Sequence edits to a minibinder for a MoaD/ThiS family protein

The target is a MoaD/ThiS family protein from Caulobacterales.

Target sequence: MDERRRGRELAADLRPSAGNLLRRGGAPRMISVFVPSQLTAYTGGVTRVQAQGGTVGAVLDDLDRAYPGLKFRVIDEQDRVRRHMRLFVGQEETRDVRRSIAPGEELLIFGALSGG

Starting binder sequence: PDEAERIFDEVRRRFGDILRHLRFDPSNGEEFLAYVEEALADLLDRLDPESRENVIEFMQVRYERRQ

All structures and binding outcomes described here are computed predictions; none has been measured in an experiment.

The first mutant carries Glu57Ile, in the binder's third helix. In the starting design, which serves as the first reference, Glu57 lies against the target's Phe34, Pro36 and Ser37, and its side chain hydrogen-bonds to both the backbone and the side chain of Ser37. With isoleucine there, the modelled interface deteriorates sharply, and the reference stays as it was. The new side chain is not placed with confidence, so its contacts cannot be read. A likely reason is that isoleucine, being purely hydrocarbon, cannot replace the hydrogen bonds to Ser37.

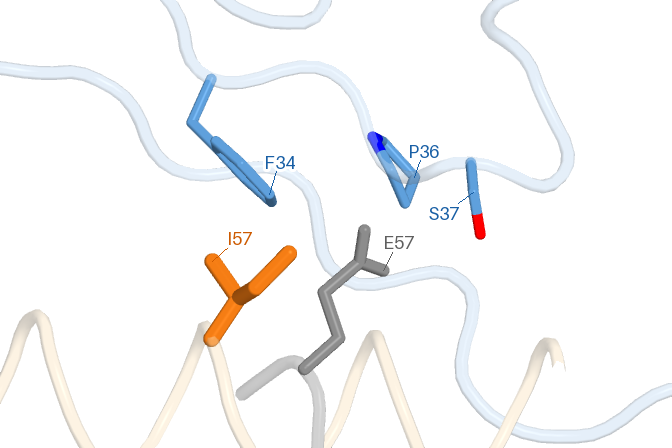
Glu57Ile on the binder, with the old side chain in gray, the new one in orange, and the target's Phe34, Pro36 and Ser37 in blue. Dashes in these pictures mark polar contacts in a single prediction; a bond that most other predictions lack is treated as absent in the text.

Next comes Ser51Asp, nearer the start of the same helix. The binder's Ser51 makes two hydrogen bonds to the target's Ser114, one to its backbone and one to its side chain. The edit keeps a polar group but adds size and a negative charge. The modelled interface deteriorates plainly, and the edit is dropped. Here too the new side chain has no reliable position. Perhaps the extra charge or bulk is poorly tolerated beside Ser114, but the model does not show how.

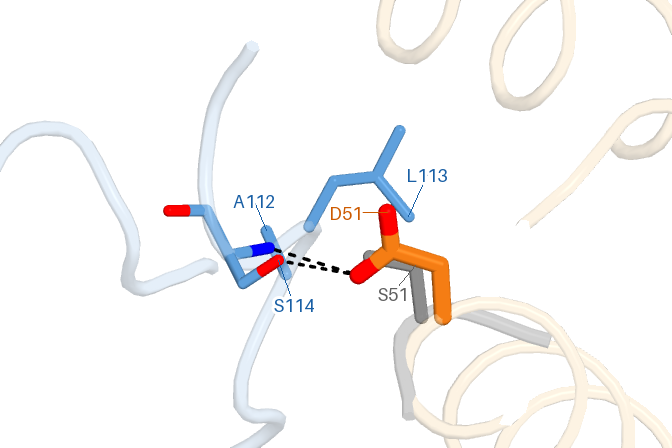
Ser51Asp on the binder, near the target's Ala112, Leu113 and Ser114.

Arg62Met changes a residue in the later part of helix 3. In the reference, the binder's Arg62 reaches the target's Gln91 through a hydrogen bond. Replacing it with methionine gives up a positive charge for a flexible, nonpolar chain. The modelled interface improves plainly, and Arg62Met is carried forward into a new reference. Met62 now rests against Gln91 and also against the target's Phe110. The gain comes even though the binder's Asp48 and Ser51 lose their hydrogen bonds to Ser114. The likely benefit is nonpolar contact with the aromatic Phe110.

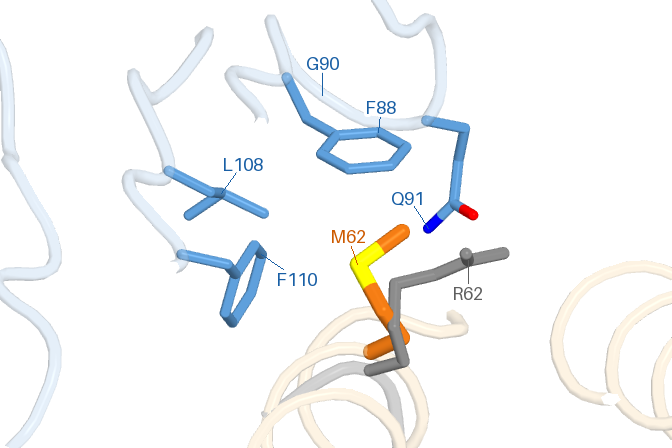
Arg62Met on the binder, with the target's Phe88, Gly90, Gln91, Leu108 and Phe110.

Two edits arrive together in the following mutant: Asp2Thr, in the binder's opening loop, and Arg65Ser, near the end of helix 3. Asp2 has no lasting contact with the target in the current reference. Arg65 does much more: it forms a salt bridge with the target's Glu106, lies along Glu106 and Leu108, and makes a backbone hydrogen bond to Gln91, but it also sits close to the target's Arg48, a like charge. With both edits in place, the modelled interface improves plainly, and the pair joins the reference. Thr2 only grazes Ser114 and Gly115, while Ser65 keeps a hydrogen bond to Glu106. The binder's Met62 gains a backbone hydrogen bond to Gln91. Relief of the repulsion near Arg48 may contribute, but the two edits were not tested apart.

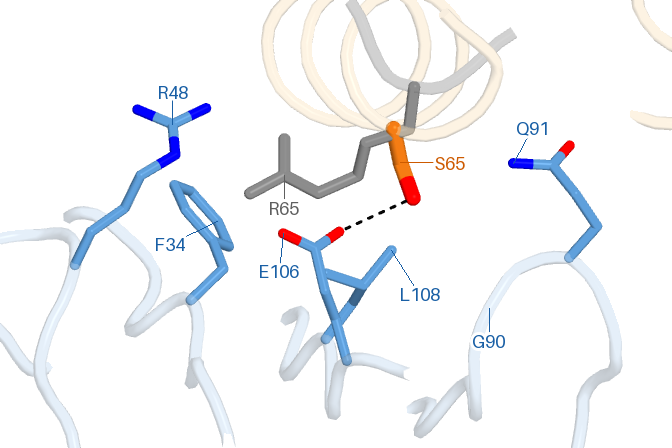
Arg65Ser on the binder, with the target's Phe34, Arg48, Gly90, Gln91, Glu106 and Leu108.

Position 57 is then edited again, this time as Glu57His. In the updated reference the binder's Glu57 lies against Phe34 and holds both hydrogen bonds to Ser37. Histidine is polar and aromatic, but it lacks glutamate's full negative charge. The modelled interface deteriorates sharply, leaving the reference unchanged. His57 has only marginal contact with Phe34, and neither bond to Ser37 remains. Nearby, the binder's Asn54 loses a hydrogen bond to the target's Gln38, though it gains contact with Leu113. Being polar is apparently not enough here if the hydrogen bonds to Ser37 are not kept.

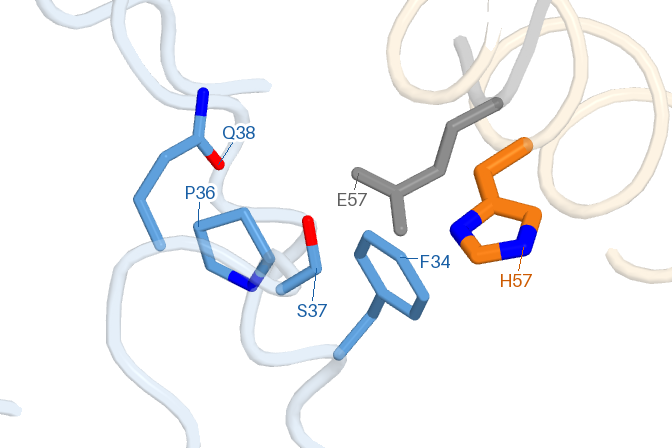
Glu57His on the binder, with the target's Phe34, Pro36, Ser37 and Gln38.

The next mutant combines Leu22Gly and Asp25Gln, both in a binder loop away from the target. Neither original residue makes a steady contact across the interface. The modelled interface is essentially unchanged, and the edits are not kept. The replacements do not reach the target either. Small shifts appear elsewhere: the binder's Asp48 regains a hydrogen bond to Ser114, and Arg66 settles against Gln91. The likeliest reading is that these loop positions lie too far away to matter directly.

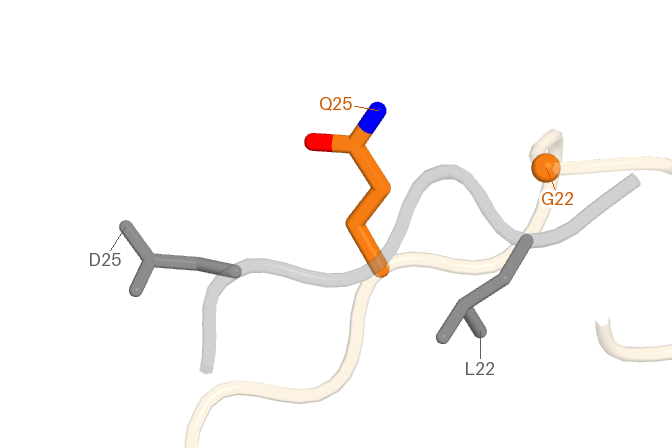
Leu22Gly and Asp25Gln in a binder loop, with no target residue close enough to be drawn.

Glu57Leu puts another nonpolar residue in place of the glutamate that touches Phe34 and hydrogen-bonds to Ser37. The modelled interface deteriorates sharply, and the reference stands. This time the new side chain is clearly placed, and Leu57 does lie against Phe34. What disappears is the pair of hydrogen bonds to Ser37. Further away, the binder's Glu5 loses its salt bridge with the target's Arg83, Arg12 loses its packing against Glu93, and Asn54 its bond to Gln38. Contact with Phe34 alone seems unable to make up for the lost polar contacts.

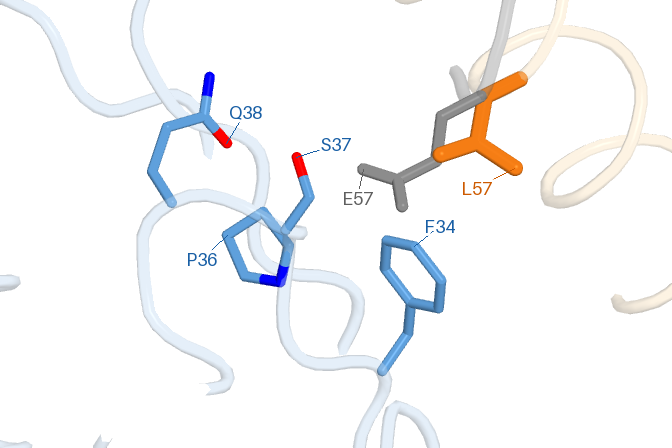
Glu57Leu on the binder, with the target's Phe34, Pro36, Ser37 and Gln38.

One helical turn further on, Val61Gln replaces a small nonpolar residue with a longer polar one. The binder's Val61 nestles among three nonpolar target residues, Phe34, Leu108 and Phe110. After the edit, the modelled interface deteriorates plainly, so valine is retained. Gln61 still touches Phe34 and Phe110 and gains a hydrogen bond to Arg48, but contact with Leu108 is gone. The binder's Glu64 also loses a salt bridge with Arg48, and Ser65 its hydrogen bond to Glu106. A polar amide is probably a poor match for such a greasy patch.

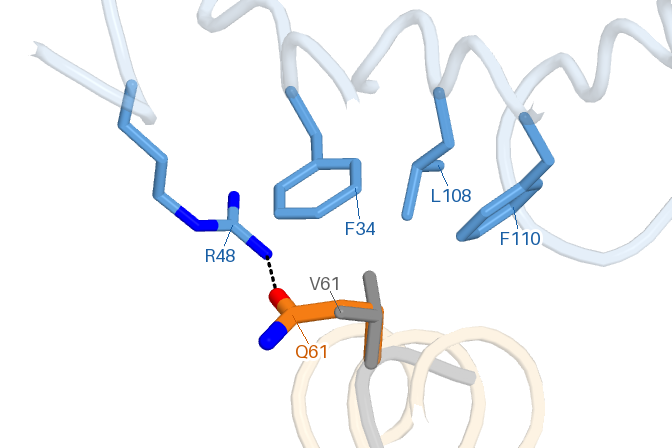
Val61Gln on the binder, with the target's Phe34, Arg48, Leu108 and Phe110.

Tyr35Trp exchanges one large aromatic residue for another in the binder's second helix. Tyr35 makes no steady contact with the target. The modelled interface improves plainly, and the edit is carried forward into the reference. Trp35 does not touch the target either, so the contacts leave this gain unexplained.

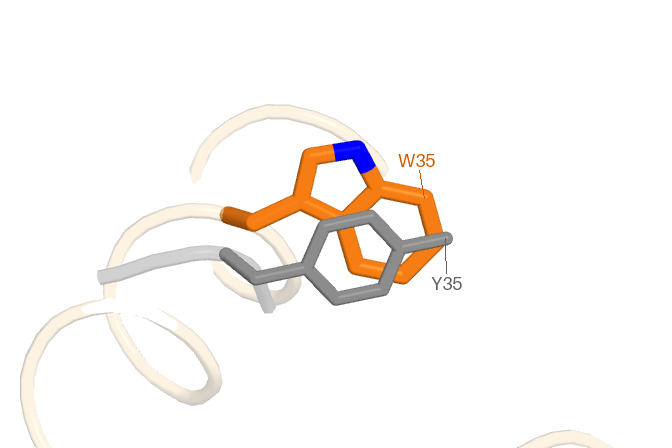
Tyr35Trp in the binder's second helix, with no target residue close enough to be drawn.

With Pro26Phe, a rigid loop residue of the binder gives way to a bulky aromatic one. Pro26 is not in steady contact with the target. The modelled interface deteriorates plainly, and proline stays. Phe26 makes no steady contact either, so nothing at the interface accounts for the change.

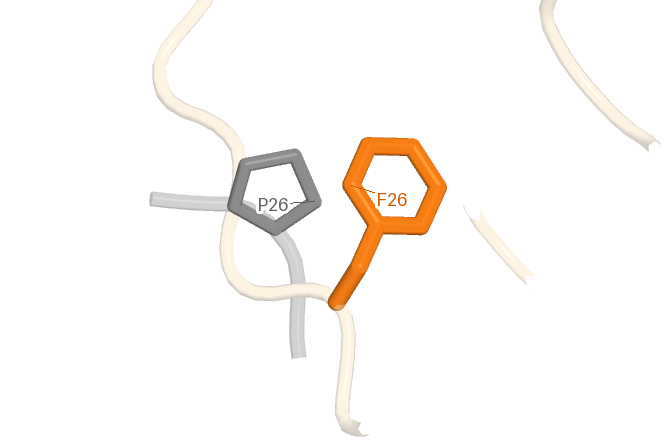
Pro26Phe in a binder loop, with no target residue close enough to be drawn.

Phe58Tyr adds a single hydroxyl group to a residue in helix 3. The binder's Phe58 lies against two aromatic target residues, Phe88 and Phe110. The modelled interface deteriorates sharply, and the reference does not move. Tyr58 still meets both phenylalanines, but contacts fail around it: the binder's Glu5 separates from Leu113, Phe8 from Ala112, and Asn54 loses its hydrogen bond to the backbone of Gly111. The added polar group probably fits badly in nonpolar surroundings.

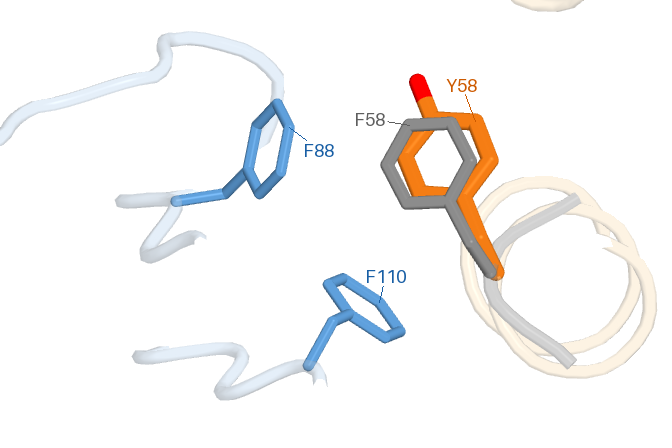
Phe58Tyr on the binder, with the target's Phe88 and Phe110.

In the next mutant, Ala4Leu in helix 1 is paired with Phe58Leu. The binder's Ala4 only brushes the target's Leu113, whereas Phe58 has the same two aromatic neighbors as before. Together the edits make the modelled interface deteriorate sharply, and neither is kept. Neither leucine is positioned with confidence. Losing the aromatic ring at position 58 may be part of the cause, but the pair does not separate its effect from that of Ala4Leu.

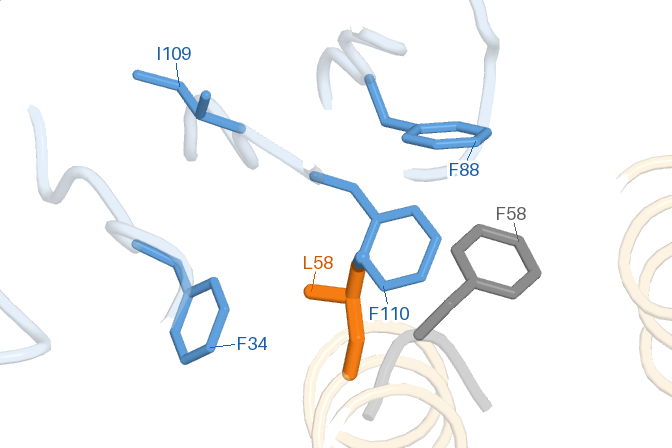
Phe58Leu on the binder, with the target's Phe34, Phe88, Ile109 and Phe110.

Arg12Phe alters a helix 1 residue with mixed surroundings. The binder's Arg12 forms a salt bridge with the target's Glu93 and lies against Glu93 and Phe88, though it is also close to the like-charged Arg86. The modelled interface deteriorates plainly, and arginine is kept. Phe12 holds on to Phe88 but loses Glu93. The salt bridge is probably worth more than the relief from Arg86.

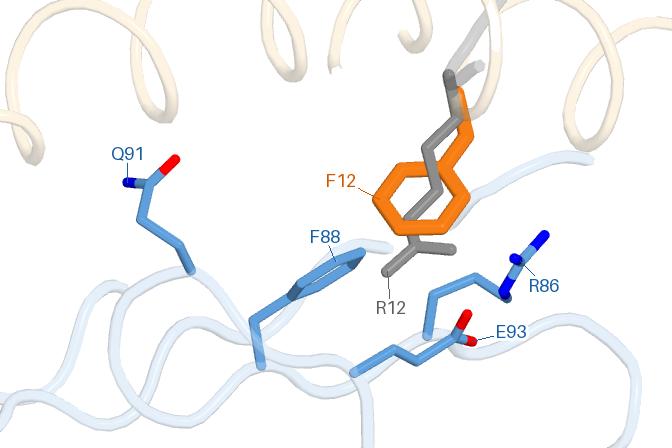
Arg12Phe on the binder, with the target's Arg86, Phe88, Gln91 and Glu93.

Phe15Asn, in helix 1, is tried together with Arg66His, near the end of helix 3. Phe15 has no steady contact with the target, and Arg66 makes only a slight one with Gln91. The modelled interface deteriorates plainly, so both edits are set aside. Asn15 remains out of contact and His66 touches Gln91 as lightly as arginine did. The contacts do not explain the loss, nor show which edit is responsible.

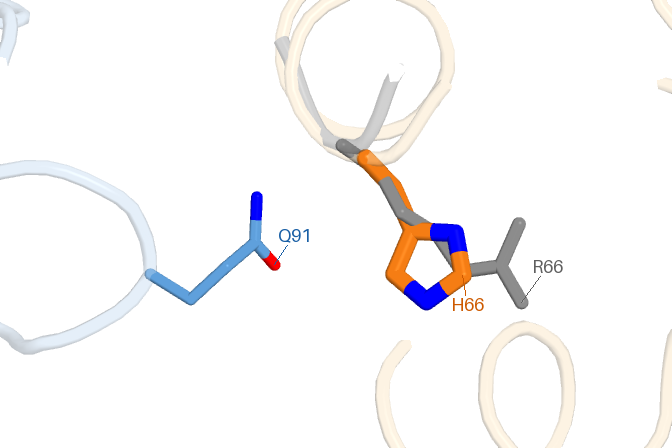
Arg66His on the binder, with the target's Gln91.

Gly16Lys and Ser51Ala form another pair. The binder's Gly16 does not contact the target, and Ser51, which no longer holds its original hydrogen bonds, lightly touches Ala112, Leu113 and Ser114. The modelled interface stays about level, and the reference is retained. Lys16 is also clear of the target, while Ala51 keeps only a faint contact with Ala112. With so little contact at stake, a small change at position 51 may simply cost little.

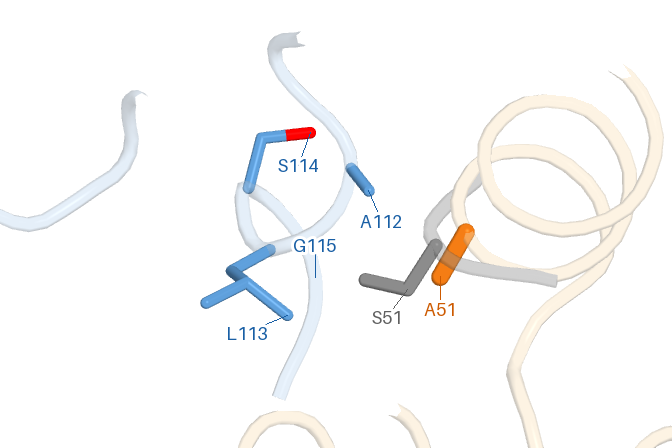
Ser51Ala on the binder, with the target's Ala112, Leu113, Ser114 and Gly115.

Pro1Leu changes the binder's first residue, whose only contact is a light one with the target's Arg83. The modelled interface is again much the same, and the edit is not adopted. Leu1 touches Arg83 just as lightly, which fits the small effect.

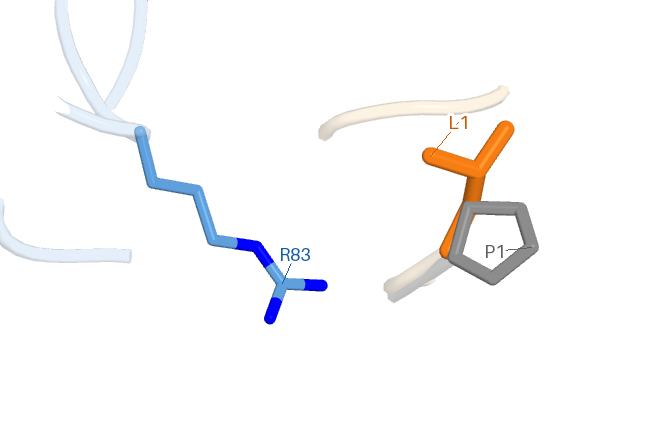
Pro1Leu on the binder, with the target's Arg83.

The best design overall is therefore the reference reached with Tyr35Trp. It combines Arg62Met, Asp2Thr, Arg65Ser and Tyr35Trp, and its interface, modelled with confidence, is predicted to be far better than that of the starting design.

Final binder sequence: PTEAERIFDEVRRRFGDILRHLRFDPSNGEEFLAWVEEALADLLDRLDPESRENVIEFMQVMYESRQ

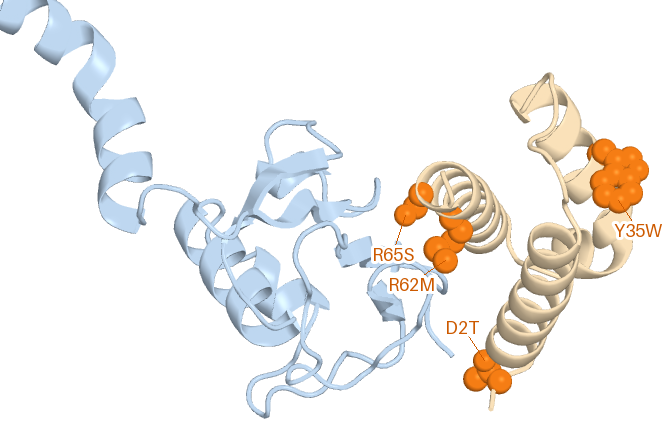
The whole final complex, with the target in pale blue, the binder in pale orange, and the side chains that differ from the start as orange spheres.

The predictions favor a binder whose third helix matches a nonpolar strand surface flanked by polar and charged groups. Position 57 wants glutamate, which hydrogen-bonds to the target's Ser37; isoleucine, leucine and histidine all fare much worse. Position 58 wants phenylalanine against Phe88 and Phe110: tyrosine is clearly disfavored, and leucine probably is, though it was tested only alongside another edit. Valine suits position 61, among Phe34, Leu108 and Phe110, better than polar glutamine, and methionine suits position 62 better than arginine. Serine at position 65 is promising beside Glu106 and Arg48, but its share of the gain is unproven.

In helix 1, arginine at position 12 is favored for its pairing with Glu93. The modelled salt bridges from Glu5 to Arg83 and from Asp9 to Arg86, the packing of Phe8 on Arg86, Ala112 and Leu113, and the hydrogen bonds of Asn54 to Gln38 and Gly111 also look worth keeping, although those positions were never edited. Position 51 should avoid aspartate, while alanine seems tolerable. Away from the target, tryptophan at 35 and proline at 26 are favored for reasons the contacts do not reveal. The main things to avoid are nonpolar replacements that give up the bonds to Ser37 or the charge pair with Glu93, and polar groups pushed into the patch around Phe34, Phe88, Leu108 and Phe110.